# Minibinder variants against a universal stress protein

The target was a universal stress protein from Thermodesulfobacteriota.

Target sequence: MQMTHILLPVDGSIHSKDATDYAVYLAKLSGARVTAVCCYEWCSNLYEVTQSAIDELKDKLRKNAEQIIDETKEKLAAAGIDYEAETVSGAPGVVLTKMIKSKEFDLVVMGSHGHSDIGGLFLGSITHKVLNKIYCPVLIVP

Starting binder sequence: SPEFERLARQLQDKIDRLAASGSPRDQERARNLRQLLLVLTGLFGNGDLTVEEVEKLVAQLLQ

This is the structural model for those sequences.
Amino acid sequence: MQMTHILLPVDGSIHSKDATDYAVYLAKLSGARVTAVCCYEWCSNLYEVTQSAIDELKDKLRKNAEQIIDETKEKLAAAGIDYEAETVSGAPGVVLTKMIKSKEFDLVVMGSHGHSDIGGLFLGSITHKVLNKIYCPVLIVP
Amino acid sequence: SPEFERLARQLQDKIDRLAASGSPRDQERARNLRQLLLVLTGLFGNGDLTVEEVEKLVAQLLQ
């Protein structure tokens, strides 16, 4: 088995930050490159709220995702890792499942939970979706 | 922030009323407002949203 390409989903949570540290460690050991991805999603039927207020919230979400990716880039670059990093608009479960199905990645490193997950669950909702459709090993970081 | 917590509770009360409705439209609206509340909480906690911005939004939602 050769580890050449790691997928690293991030959402700014403590779990994803810990997952980033593991991905850095493994990439340094193996020489693998890392693709970091931060998804952001907005879905709303809020008829009482002006479109300008909705657009402002969407912009804040996009900028938050960009900040998370920028921080992740800094860690990867400081460690000398060959990387790509991107923000993607879309449902995280759908986006990540599509990326995993591409069979481009030898390993997924992700947190057990994300920002929006309910406490007390063994695994968060996005992590559950990834594990139902895996095509490569997945390292889950608690 | 006590001010944010008060606004979040007002929104949660509306969410609860809608969720208790037998109407599929109201239940869909409750789900959308729950997602909005999570978004507002995250943005406020990160310093990306002010209490004033939250107050204006909640006022629109509670008409």

All structures, and the effects of every sequence change, were computed rather than measured.

## Design 1: K14Y and L36Y

In the starting binder, K14 on helix 1 grazed target E48, while L36 on helix 2 rested against target W42 and L46. Replacing both with tyrosine was predicted to be unfavorable for binding, so the starting sequence remained the current lead. The variant could not be placed reliably on the target, leaving no contacts to show which replacement was responsible.

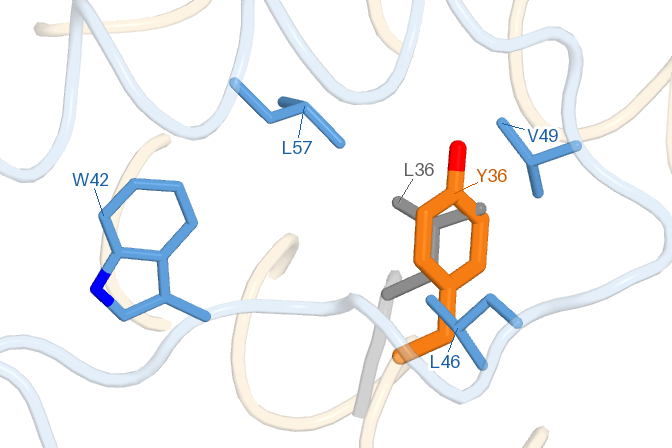
L36Y, with the old side chain in gray, the new one in orange, and target W42, L46, V49 and L57 in blue. Dashes in these pictures mark polar contacts in a single prediction; the text counts only contacts that most of the models share.

## Design 2: L36Y and L49E

L36Y, at the contact with target W42 and L46, was now paired with a replacement of binder L49, a loop residue lying against target K60. Following these changes, the binder was expected to bind less tightly than the current lead. Again no dependable binding arrangement emerged. The shared tyrosine at position 36 was a natural suspect, although neither design isolated it.

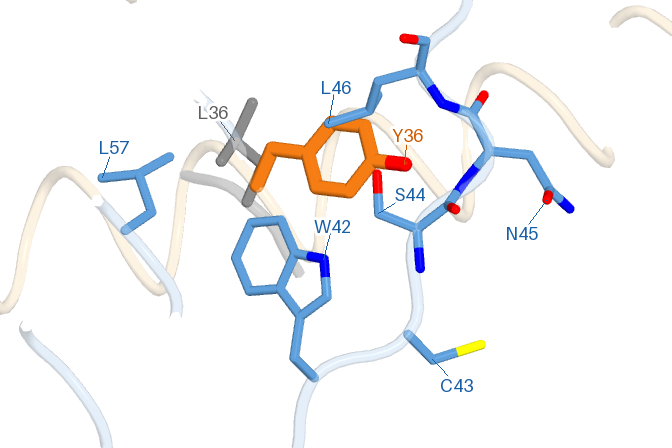
L36Y, with the variant overlaid on the earlier design's pose, near target W42, C43, L46 and L57.

## Design 3: Q63R

Q63, the binder's last residue, lay against target E48. Introducing Q63R left predicted binding about the same, and the replacement was not kept. Arginine could in principle have paired with the glutamate, but it made no consistent target contact, suggesting that this end of the chain contributed little.

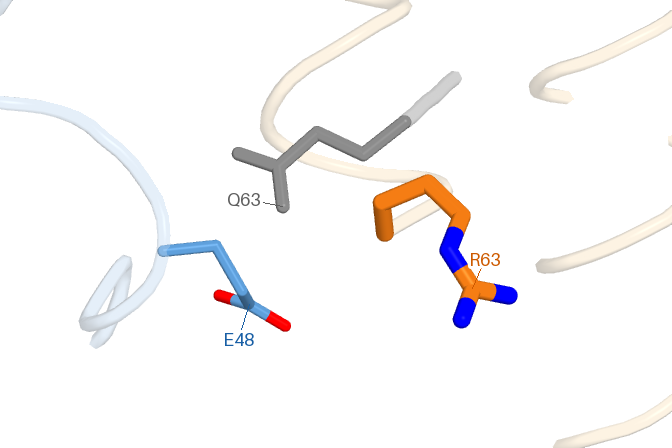
Q63R shown with target E48.

## Design 4: L49M

This design changed only the binder's loop leucine that touched target K60. Relative to the current lead, modelled binding with L49M was essentially unchanged, and the lead stayed in place. Methionine leaned on the same lysine, so either flexible, nonaromatic hydrophobic side chain seemed able to cover its hydrocarbon stem.

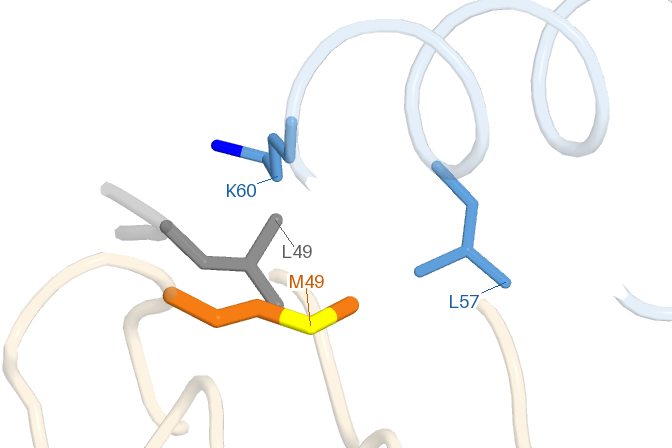
L49M beside target L57 and K60.

## Design 5: Q35R and L49W

Binder Q35, on helix 2, made glancing contact with target E41 and C43, and binder L49 sat against target K60. Computationally, the binder carrying Q35R and L49W bound less favorably than the current lead. Its position on the target was too uncertain to interpret. Either the added charge or the bulky indole could have been at fault.

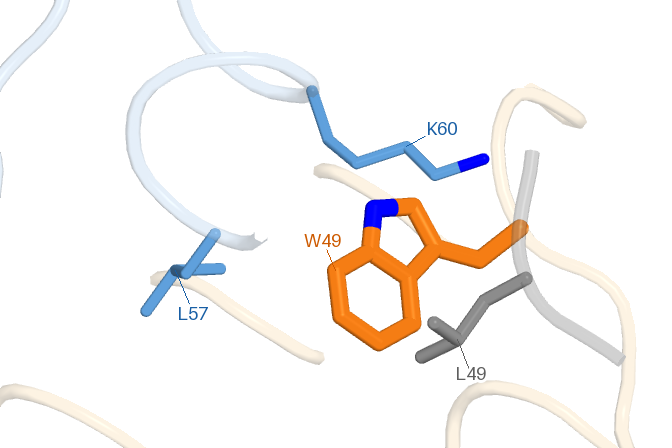
L49W beside target L57 and K60.

## Design 6: D48I and L61M

The binder's loop residue D48 hydrogen-bonded through its backbone to target K60, and binder L61 on helix 3 touched target V49. When D48I and L61M were introduced, predicted binding held steady, and neither was carried forward.

Isoleucine packed against target K60 and N64, while methionine kept the contact with target V49. Elsewhere, binder N32 gained a hydrogen bond to the backbone of target N45, the backbone of binder L38 bonded to target S116, and binder L43 reached target N64. These extra contacts brought no evident advantage.

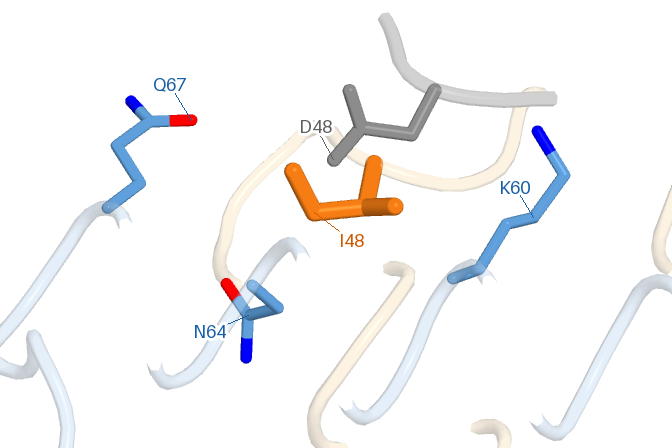
D48I among target K60, N64 and Q67.

## Design 7: L38F and L43Y

Both replacements fell on binder helix 2, where L38 brushed target S116 and L43 lay against target K60. The pair was computed to be unfavorable for binding compared with the current lead. No trustworthy complex resulted, so crowding by one or both aromatic rings was only a possibility.

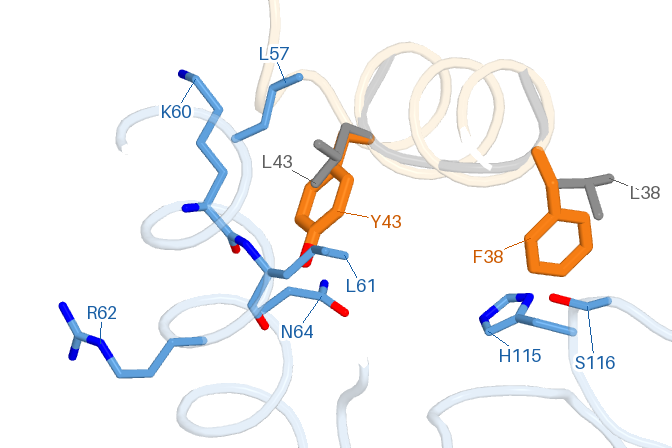
L43Y and L38F, with the variant overlaid on the earlier design's pose, near target K60, L61, N64, H115 and S116.

## Design 8: V39N and L61A

Binder V39, on helix 2, packed against target L61, while the binder's own L61 rested on target V49. Following V39N and L61A, the binder was predicted to bind more tightly, and it became the current lead.

The asparagine hydrogen-bonded to the backbone of target E41 and C43 while packing against target L57 and L61. The alanine only skimmed target E48 and V49. Binder Q35 and Q60 gained contacts with target W42 and V49, respectively, and a close approach of like charges between binder E53 and target E56 disappeared. Plausibly, the amide satisfied backbone groups in a target loop that valine could not, although the two replacements were never separated.

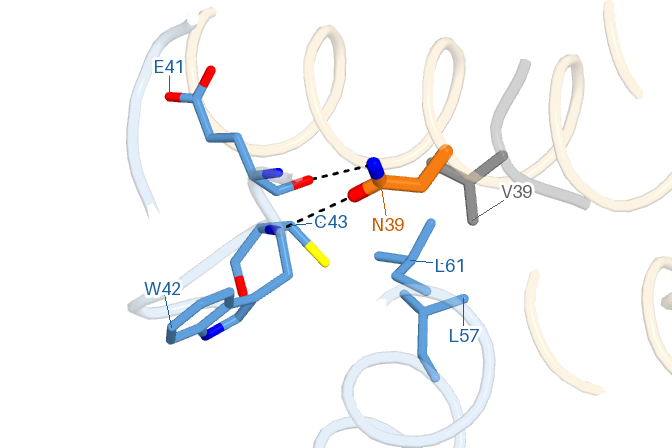
V39N among target E41, W42, C43, L57 and L61.

## Design 9: L38K and L49M

In the new lead, binder L38 still only brushed target S116, and binder L49 still touched target K60. Introducing L38K and L49M raised predicted binding, and both were carried forward.

Lysine made fuller contact with target S116 and methionine stayed on target K60, though binder N46 lost its packing against target H115. Since L49M alone had been neutral, albeit in the starting sequence, L38K was the likelier contributor. A long side chain with a polar tip may have suited this polar target loop better than leucine.

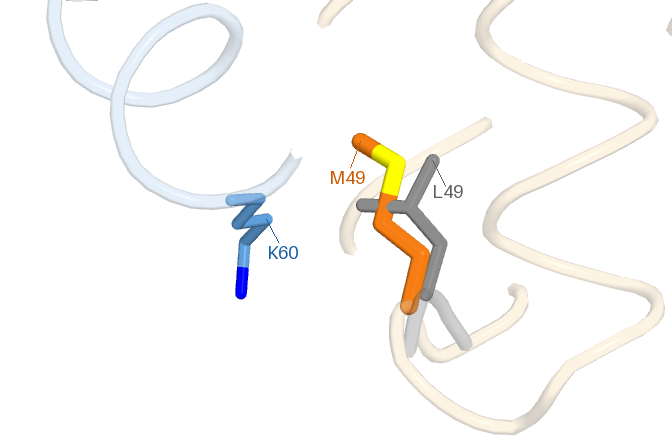
L49M next to target K60.

## Design 10: D48A

Binder D48 now hydrogen-bonded to target N64 as well as, through its backbone, to target K60. Relative to the current lead, modelled binding improved with D48A, and this design took over as lead.

Alanine packed against target N64. Binder R29, T41 and L43 gained contacts with target Y47, S116 and N64, respectively, while binder L33, N39 and M49 lost theirs with target L46, L57 and K60. A small, uncharged residue may have let the loop settle without the cost of stripping water from a carboxylate. The larger isoleucine had brought no gain in design 6, though in a different background.

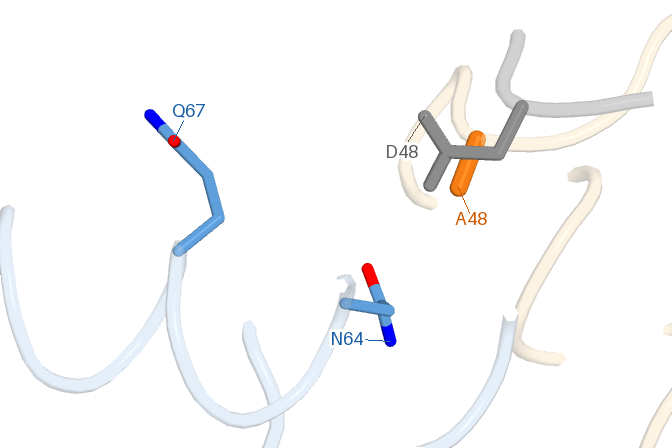
D48A near target N64 and Q67.

## Design 11: R29Q

R29, on binder helix 2, lay against target Y47 and formed a salt bridge with target E48. Computationally, the binder carrying R29Q bound comparably to the current lead, which was retained. Glutamine gave up the salt bridge but still touched target Y47, as did binder R25, and binder L33 regained target L46. The ion pair was apparently dispensable, or else offset by the new packing.

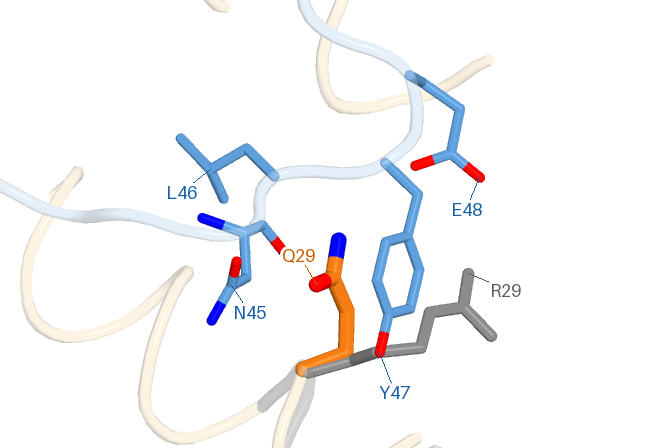
R29Q alongside target N45, L46, Y47 and E48.

## Design 12: Q35M and Q60E

Binder Q35 lay across target E41, W42 and C43. On helix 3, binder Q60 touched target V49 and hydrogen-bonded to the backbone of target T50. When Q35M and Q60E were introduced, predicted binding stayed level, and the current lead stood. Both new residues reproduced the old contacts, suggesting that reach mattered more here than having an amide.

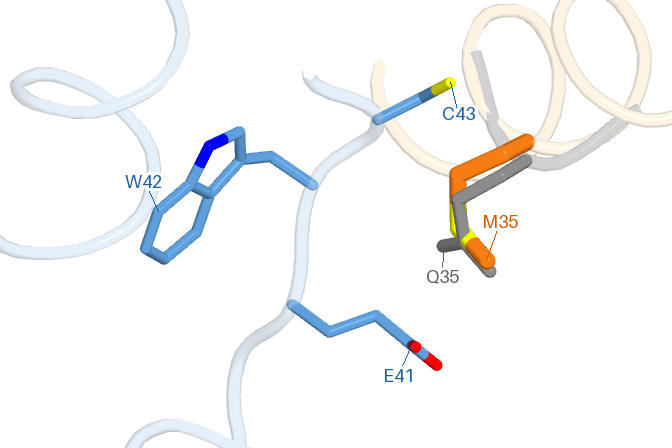
Q35M with target E41, W42 and C43.

## Design 13: P2K and G45R

Binder P2, on helix 1, had no consistent target contact, and G45, on helix 2, just reached target H115. Together, P2K and G45R were predicted to be neutral for binding, and they were not kept.

The lysine found no steady partner either. Arginine packed against target H115 and hydrogen-bonded to the backbone of target H115 and D117. However, binder N46 lost its hold on target D11 and G12, and binder R29 left target Y47, so gains and losses may have cancelled.

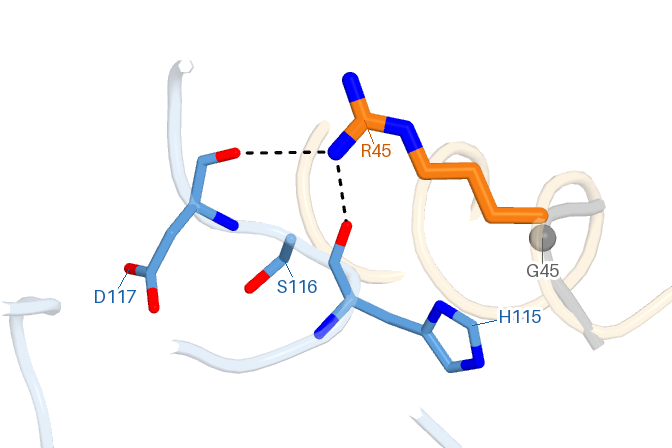
G45R beside target H115, S116 and D117.

## Design 14: G45S

Here the binder glycine grazing target H115 was replaced on its own. Following G45S, the binder was expected to bind about as tightly as the current lead, which it did not displace. Serine rested on target H115, and binder L33 and M49 regained target L46 and K60, but binder N46 again lost target G12. Adding a side chain at position 45 seemed to come at its neighbor's expense.

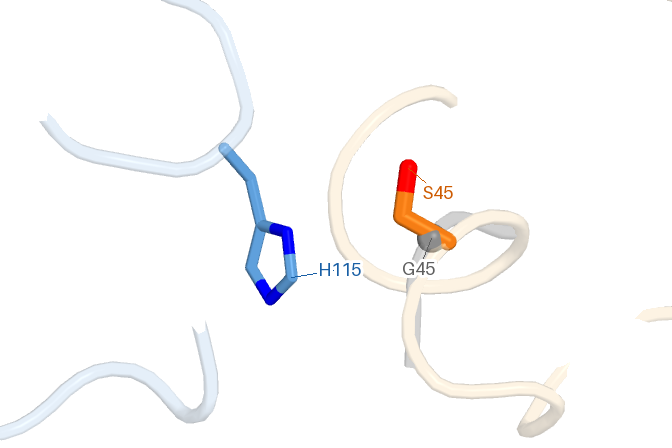
G45S next to target H115.

## Design 15: L43F and L57Y

Binder L43 nestled against K60, L61 and N64 on a target helix. Binder L57, on helix 3, lightly touched target V49, A53 and L57. Introducing L43F and L57Y lowered predicted binding sharply relative to the current lead.

Phenylalanine kept the leucine's partners and added target L57, while tyrosine packed against target A53 and L57 and hydrogen-bonded to target E56. Binder K56 also gained a salt bridge to that glutamate. Yet binder Q35 lost target W42, and binder N46 lost target D11 and G12. The larger rings may have shifted helix 2 away from the target loops, though these losses alone did not explain so large a drop.

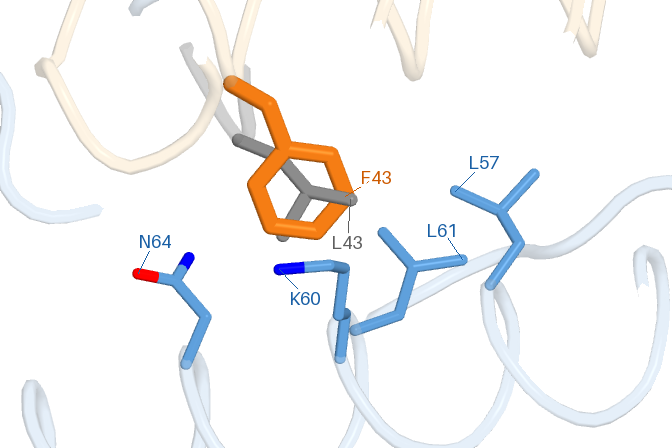
L43F among target L57, K60, L61 and N64.

## Design 16: L36Y and N46K

Binder L36 touched target L46. At the end of helix 2, binder N46 hydrogen-bonded to target N64, H115 and the backbone of D11, and also packed against target G12. Relative to the current lead, modelled binding deteriorated with L36Y and N46K.

Tyrosine spread over target L46, V49 and L57, but lysine retained only packing against target H115. Binder T41 and A48 also lost target S116 and N64. Losing the asparagine's hydrogen bonds was a plausible cause, since lysine cannot both donate and accept as an amide does. Still, L36Y had appeared in other weaker designs and could have shared the blame.

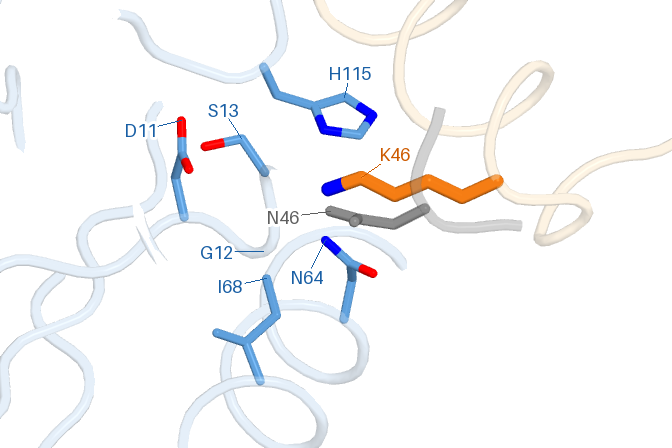
N46K surrounded by target D11, G12, S13, N64, I68 and H115.

## Design 17: R29F and L43Y

Binder R29 engaged target Y47 and E48, and binder L43 sat against target K60, L61 and N64. Computationally, the binder carrying R29F and L43Y bound far less favorably than the current lead. Its placement was too uncertain to yield contacts. Position 29 had tolerated glutamine, whereas every design with a ring at position 43 had lost ground, which pointed toward L43Y without clearing R29F.

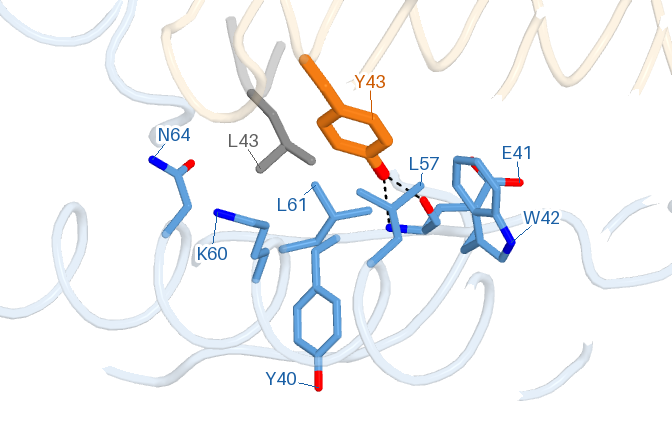
L43Y, with the variant overlaid on the earlier design's pose, near target W42, L57, K60, L61 and N64.

## What this target wants from a binder

The best of the series was design 10, which carried L38K, V39N, D48A, L49M and L61A and was predicted to bind far better than the start.

Final binder sequence: SPEFERLARQLQDKIDRLAASGSPRDQERARNLRQLLKNLTGLFGNGAMTVEEVEKLVAQALQ

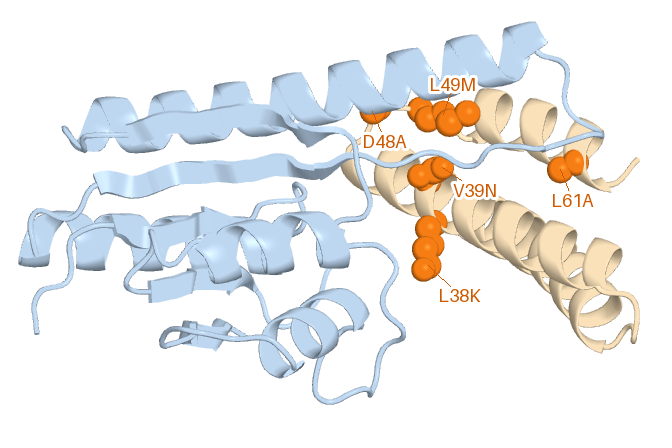
The whole final complex, with the target in pale blue, the binder in pale orange, and side chains that differ from the start as orange spheres.

In this confidently modelled interface, binder helix 2 carried most of the contacts. The predictions favored compact amides where it met target backbone: binder N39 bonded to target E41, and binder N46 to target D11, with further bonds to target N64 and H115. Leucines suited binder positions 36 and 43, which faced target L46 and the target helix bearing K60, L61 and N64. Lysine appeared suitable at position 38, beside target S116. Alanine at position 48, against target N64, was the only improvement traced to a single replacement.

Other positions were more forgiving. Binder K14 and R29 formed salt bridges with target E48, as did binder E53 with target K60, but only R29 was replaced alone, and glutamine served about as well. Position 35 accepted glutamine or methionine, position 49 leucine or methionine, and position 60 glutamine or glutamate, while position 61 needed no large side chain.

The predictions argued against aromatic rings at binder position 43, tyrosine at 36 and lysine at 46, although each was seen only alongside another replacement. Overall, they favored modestly sized side chains at the center of the interface, with hydrogen bonds to the target's loops, over bulkier ones that simply touched more residues.